# Shaping a nanobody against a bacterial transcription activator effector binding protein

The target, a bacterial transcription activator effector binding protein: MSSDHPVRLEIATQRGIAAVRAQLPIAAVPVHFAEYLDQVYAAARRGAVRVDGQNIFVYRGGSGPERTTDVEFGVGVAAPFAPIGPVQYAPLPVGEVAGTTHWGDYAELGRAHAAVIEWCRAQGRELTGVRWEVYGHWSDDPAQRRTDVYHLLRR

The starting nanobody, numbered sequentially rather than by an antibody scheme: QVQLVETGGGLVQAGGSLRLSCAASGNIDSSYAMGWFRQAPGKQRELVAAITSDGSTGYADSVKGRFTISRDNTKGSVYLQMNSLKPEDTAVYYCAASRPGRGSSDSQYWGRGTQVTVSS

A model of the two together, with the target as the first chain:
């Protein structure tokens, strides 16, 4: 059974990430993200930035798995910082979001995004095309893996 | 403990075709995302094509319409069909496999690479 994805409206408030930016097809994220994210953690291990350990990937532009999109591969931070080579501070979007929580295998995250998109269409709510994923702790049991999905809405 | 081995590289004339294969030793199953990367001399390694565990594909802009990634889950293999090859496609091509959603390099595997050379 596919995960049930009840959609909720929330207000996203100011947060930030230490991130590396890349352009790639969405379908490439699972095979490619580690190369970018490891740069953020390397900076943290050197003490150049303090991260909270929560992985957050932000997507701008492009939809569908074959489309090239701008991605920020990031980890949460409490405050802005000066760039450390490719690692830059990036604010998360603020404003009204539609979101859902995915419990399960990360391979099924596309279904969570689709649920949000379909719900917004049915409600007459327009999407901006900016969306992000907030990863919980890894578990060998898929039922214990939590990923929160957010889509920024137009006003 | 997974090893990835690329085959099918070689020398080909511009306009020609090659098919790369990547065989996995160990228990790579359909849950792994797989992809092809390439590195030309003096350049950074770049993505060529990726295929997710559910079969969705993505391509670098420079290869769209010419290259096709596919996978055979019964063999744990991934393939790259390269058509209409150009001299700028000359590179070492690497296969990679990763579990979706992992941020650690210890959940990602790379092959040793295979040389593709396209003569004009």

Every structure here, and every gain, loss or lack of effect, is a computed estimate rather than a measurement.

## The CDR3 and CDR2 loops

What does p.Ala96Ser do at the base of the binder's CDR3? Predicted binding is essentially unchanged, so the starting design remains the template, the best design so far on which each round builds. Alanine only grazes the target's Val31, and serine does the same, with no evident partner for its hydroxyl.

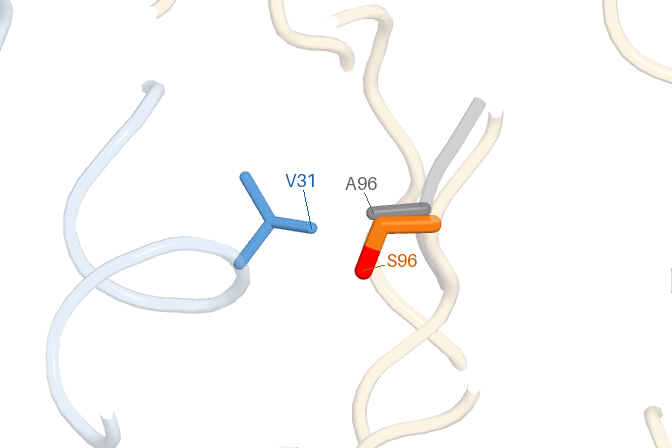
The p.Ala96Ser mutation beside target Val31, with the old side chain in gray, the new one in orange and the target in blue. Here and below, any dashes link polar atoms that lie close in one sampled model; the text goes by what most predictions agree on, which may be fewer bonds.

How does the pair p.Asp54Glu and p.Gly101Met fare? Computed binding goes up, and both mutations enter the template. In CDR3, Gly101 merely brushed the target's Phe33, Tyr106 and Tyr135, whereas methionine packs against Phe33, Asn55, Phe57 and Tyr135. A flexible, nonpolar chain is a plausible match for this largely aromatic patch.

In CDR2, Asp54 had no lasting contact. The longer glutamate reaches the target's Ala107, though it also nears the like charge of Glu108. This round alone cannot divide the credit.

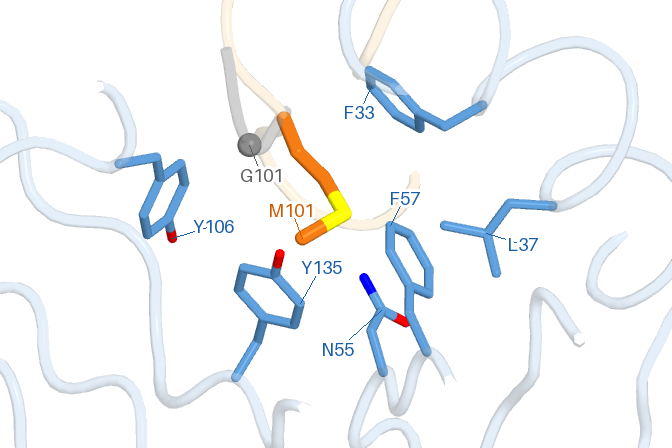
The p.Gly101Met mutation among target Phe33, Leu37, Asn55, Phe57, Tyr106 and Tyr135.

What happens with p.Gly58Asp and p.Tyr59Ser in CDR2? The design is far less likely to bind, by the model, and is dropped. Gly58 lay lightly against the target's Pro25, Ala27, Pro65 and Glu66, with Tyr59 skimming Pro25. The variant has no reliable placement on the target. A side chain at 58 may crowd this close approach, but losing the tyrosine could also matter.

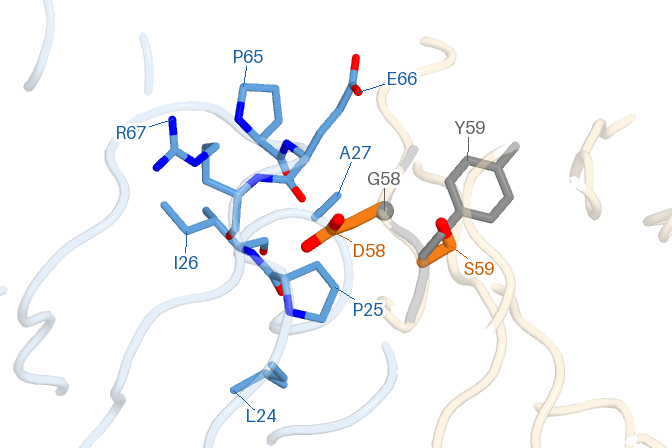
The p.Gly58Asp and p.Tyr59Ser variant laid onto the earlier pose, near target Pro25, Ala27, Pro65 and Glu66.

And if p.Met101Gly restores the original residue while Glu54 stays? It ranks worse, so the template keeps methionine. Glycine only brushes the target's Phe33, Tyr106 and Trp138, and the binder's Pro100 loses its packing on Trp138. This isolates a contribution from Met101, probably through filling the aromatic patch.

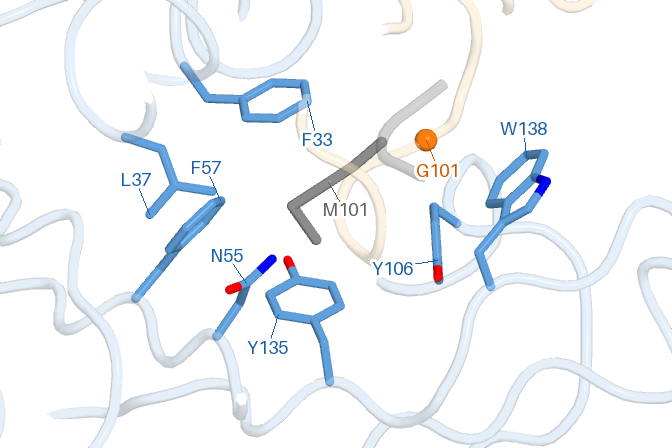
The p.Met101Gly mutation with target Phe33, Asn55, Phe57, Tyr106, Tyr135 and Trp138.

What about p.Gly58Pro with p.Met101Val? Predicted binding is sharply reduced, and neither is kept. With no trustworthy pose, there are no new contacts to read. Proline could strain the backbone where Gly58 passes the target's Pro25 and Ala27, and valine may be too short to cover the patch as methionine did. Either could be responsible.

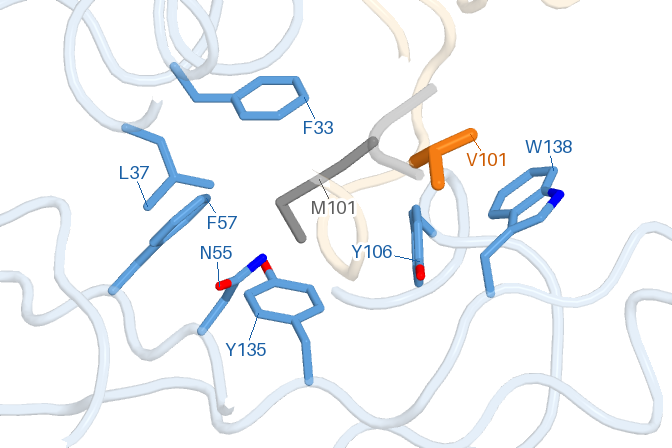
The p.Met101Val mutation with target Phe33, Asn55, Phe57 and Tyr135.

How does p.Arg102Tyr play out in CDR3? The variant is predicted to bind more weakly, so arginine stays. Arg102 rested on the target's Trp138. Tyrosine instead packs against Phe33, Phe57, Tyr106 and Tyr135, and its backbone hydrogen-bonds to Asn55.

Meanwhile, the binder's Met101 gives up Phe33 and Asn55 and picks up Trp138, which Pro100 no longer touches. The tyrosine seems to compete with its neighbor for the same patch, so its new contacts come at a price.

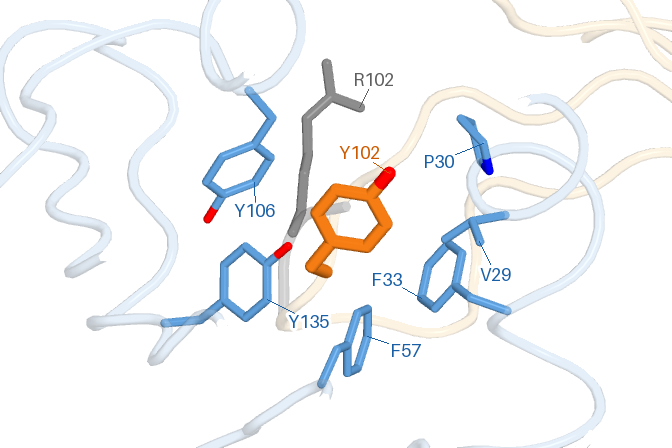
The p.Arg102Tyr mutation, with the old binder laid onto the new pose, near target Phe33, Phe57, Tyr106 and Tyr135.

What comes of combining p.Ser53Pro, p.Glu54Gly and p.Thr57Gly? Computed binding drops steeply, and the template stands. The binder's Ser53 and Glu54 lay by the target's Ala107, while Thr57 grazed Ala27, Pro65 and Glu66. The model cannot settle on a pose for the variant. A rigid proline and two flexible glycines may reshape CDR2, though no single culprit can be named.

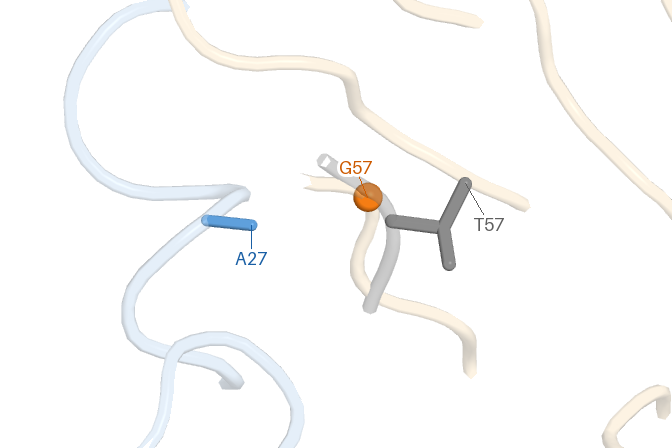
The p.Thr57Gly mutation beside target Ala27.

## The target's helix and aromatic patch

What does p.Gln108Arg bring to the far end of CDR3? Predicted binding is improved, and this becomes the template. Glutamine hydrogen-bonded to the backbone of the target's Val31 and packed on Ala34. Arginine keeps that bond, adds one to His32, and lies against Glu35 in a salt bridge. Its length and positive charge appear well suited to the acidic stretch of this helix.

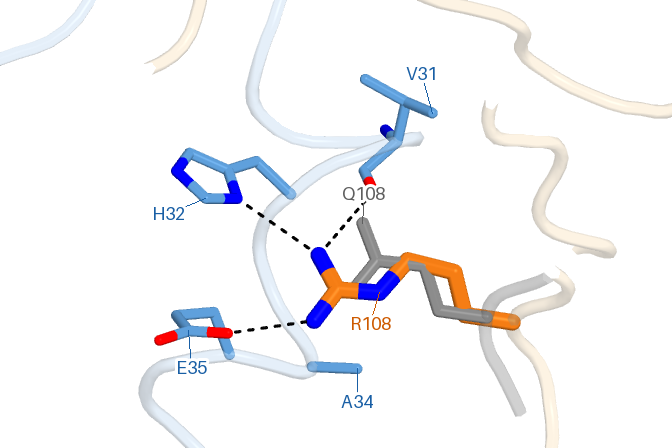
The p.Gln108Arg mutation with target Val31, His32, Ala34 and Glu35.

How does p.Met101Gln compare? It ranks far worse and is set aside. Glutamine is about as long as methionine but polar at its tip, and it leaves the target's Phe33, Asn55, Phe57 and Tyr135 for Trp138.

The binder's Arg102 moves off Trp138 to Phe33, Tyr106 and Asn55. Its Gly103 loses a backbone hydrogen bond to the target's Asn55, and its Ser104 comes away from the target's Tyr41. In this loop, glutamine apparently cannot replace methionine as the nonpolar anchor.

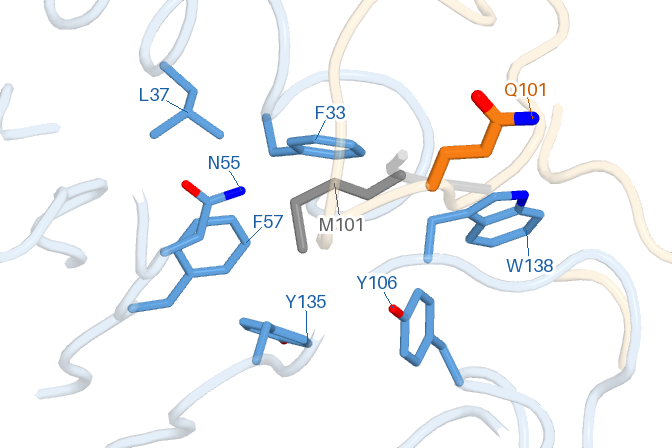
The p.Met101Gln mutation with target Phe33, Asn55, Phe57, Tyr135 and Trp138.

What if p.Met101Gln comes with p.Arg99Ile and p.Pro100Phe? This design is predicted to bind more tightly, and all three mutations join the template. Pro100 had packed only on the target's Trp138, but phenylalanine nestles against Val29, Pro30, Phe33, Phe57, Tyr106 and Tyr135. Ile99 takes over Trp138, where Arg99 had just grazed Phe33. Gln101 now hydrogen-bonds to Asn55 and lies against Phe57, Tyr106 and Tyr135.

Elsewhere, the binder's Arg108 trades its salt bridge with the target's Glu35 for one with Asp38, and binder residues 103 and 104 lose their contacts. A likely reading is that Phe100 supplies the nonpolar anchor, freeing position 101 for a polar role. The mutations arrive together, but the previous round shows that glutamine's effect depends on its neighbors.

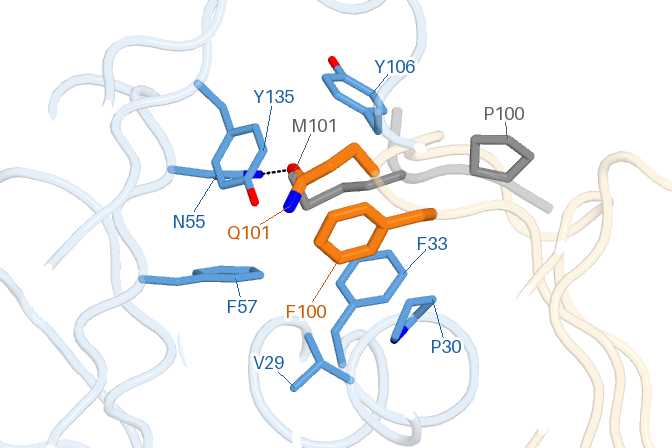
The p.Pro100Phe and p.Met101Gln mutations among target Val29, Pro30, Phe33, Asn55, Phe57, Tyr106 and Tyr135.

## The binder's face and loop edges

What is the effect of p.Gly35Met in CDR1? The design is much less likely to bind, by the model, so glycine stays. The binder's Gly35 just touches the target's Val31, which also rests against the binder's Ala33 and Phe37. No dependable pose emerges with methionine, whose bulk probably takes up the space Val31 needs.

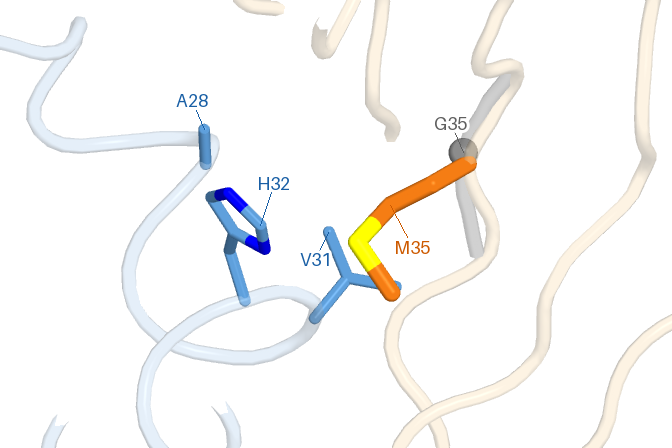
The p.Gly35Met variant laid onto the earlier pose, near target Ala28, Val31 and His32.

Where do p.Thr52Ile, p.Glu54Gln and p.Ala97Ser lead? Computed binding goes down a long way, and none is carried forward. The binder's Thr52 packed on the target's Ala27, Glu54 on Ala107, and Ala97 lightly met Val31. The variant's placement is uncertain. Isoleucine might be too large beside Ala27, but the three effects cannot be separated.

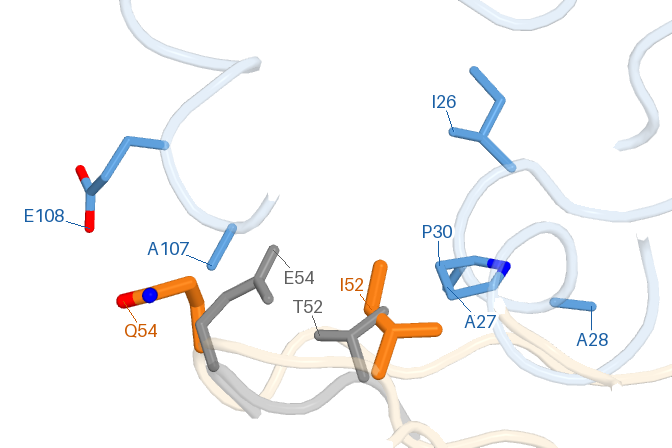
The p.Thr52Ile and p.Glu54Gln variant laid onto the earlier pose, near target Ala27, Ala28, Ala107 and Glu108.

Do p.Ser53Gly and p.Asp106Glu make a difference? The design ranks about level with the template, which is retained. Glycine gives up serine's faint touch on the target's Ala107, and neither acidic residue at binder position 106 holds a steady contact. Both sites seem peripheral.

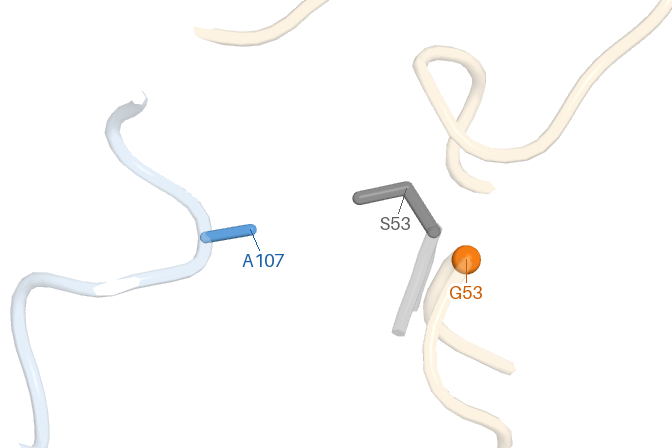
The p.Ser53Gly mutation beside target Ala107.

How do p.Gly58Pro, p.Ala96Ile and p.Ala97Ile fare together? Predicted binding is greatly reduced, and the set is discarded. All three original residues are small and only skim the target, Gly58 at Pro25 and Ala27 and the alanines at Val31. The model finds no convincing pose for the variant. The branched isoleucines may crowd Val31 or the binder's own core, and proline at 58 is again a suspect.

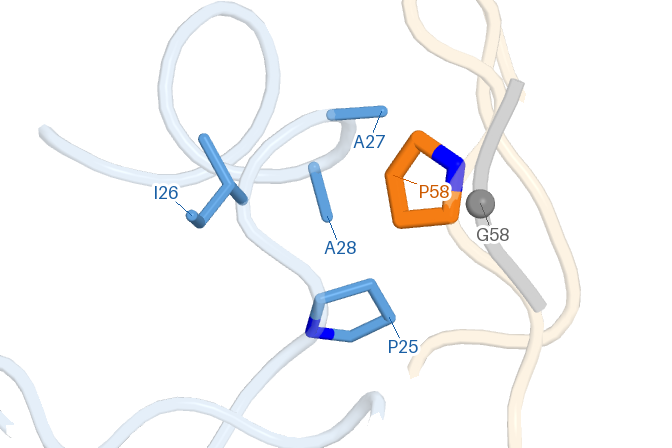
The p.Gly58Pro mutation laid onto the earlier pose, near target Pro25, Ile26, Ala27 and Ala28.

What about p.Gly58Ser with p.Tyr59Phe? The pair ranks far worse, leaving the template as it is. Chemically these are modest changes, a small side chain added and a hydroxyl removed, yet the light contacts with the target's Pro25 and Ala27 give way to an unreliable pose. Every variant replacing Gly58 has fared badly, which suggests a need for glycine's tiny size or backbone freedom, although each carried other mutations too.

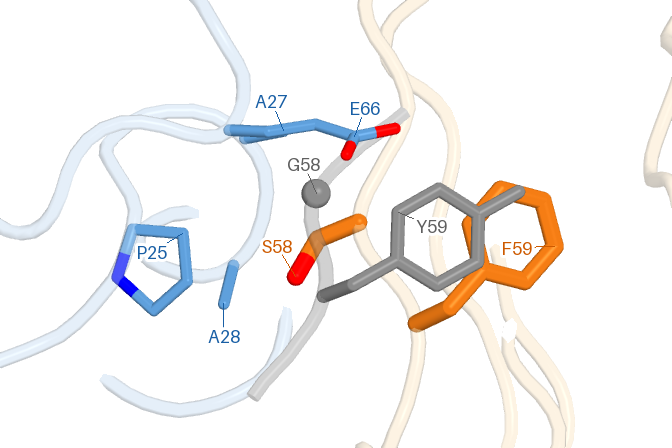
The p.Gly58Ser and p.Tyr59Phe mutations with target Pro25, Ala27, Ala28 and Glu66.

What does p.Ser53Gly do alone? Computed binding holds about steady, and the mutation is not adopted. The slight contact with the target's Ala107 disappears again, while a salt bridge appears between the binder's framework Arg45 and the target's Glu35. Neither shift brings a clear net effect.

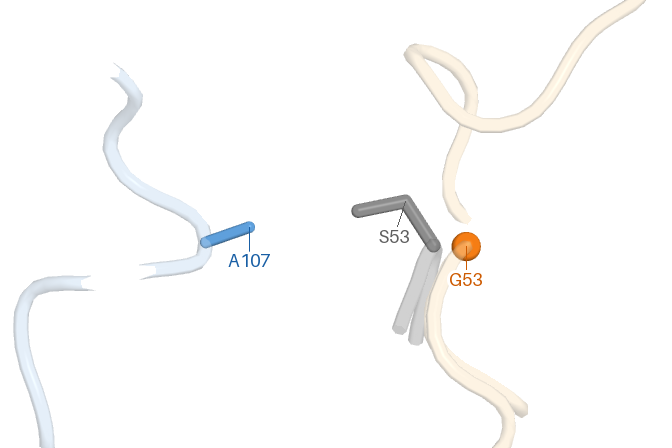
The lone p.Ser53Gly mutation next to target Ala107.

And swapping two CDR3 neighbors with p.Gly103Ser and p.Ser104Gly? Predicted binding is about the same, so the template stays. Neither position has a lasting target contact before or after, which probably explains the indifference.

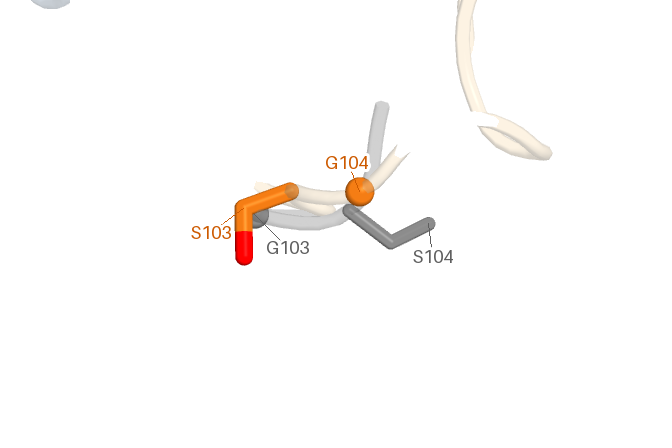
The p.Gly103Ser and p.Ser104Gly mutations, with no target residue close enough to be drawn.

## The interface as a whole

The best design carries p.Asp54Glu, p.Arg99Ile, p.Pro100Phe, p.Gly101Gln and p.Gln108Arg. It ranks far better than the starting nanobody, and its interface is predicted with confidence.

Its sequence: QVQLVETGGGLVQAGGSLRLSCAASGNIDSSYAMGWFRQAPGKQRELVAAITSEGSTGYADSVKGRFTISRDNTKGSVYLQMNSLKPEDTAVYYCAASIFQRGSSDSRYWGRGTQVTVSS

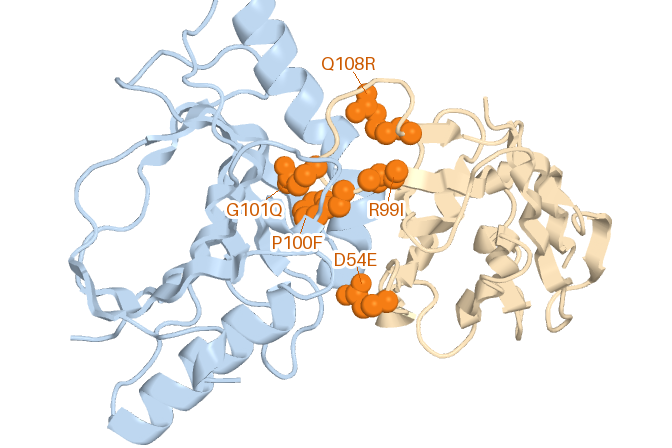
The whole final complex, with the target in pale blue, the binder in pale orange and side chains that differ from the start as orange spheres.

The predictions favor a large nonpolar CDR3 side chain in the target's patch of Phe33, Phe57, Tyr106 and Tyr135. The binder's Phe100 fills that role, with Gln101 hydrogen-bonding to Asn55 and both Ile99 and Arg102 resting on Trp138. Glutamine at 101 is favored only in the company of Ile99 and Phe100, and a second anchor may simply compete, as Tyr102 seems to with Met101. At binder position 108, the predictions prefer a long, positive side chain that can reach the target's Glu35 or Asp38.

Around the target's Pro25 to His32, they favor keeping the existing close fit, made by the binder's Ala33, Phe37, Leu47, Ala50, Thr52 and Ser98. Bulk at binder position 35 is best avoided. With less certainty, so are replacing Gly58, enlarging 52, 96 or 97, and altering the CDR2 backbone with proline and several glycines. The small changes tried at binder positions 103, 104 and 106, like serine at 96 or glycine at 53, make little predicted difference.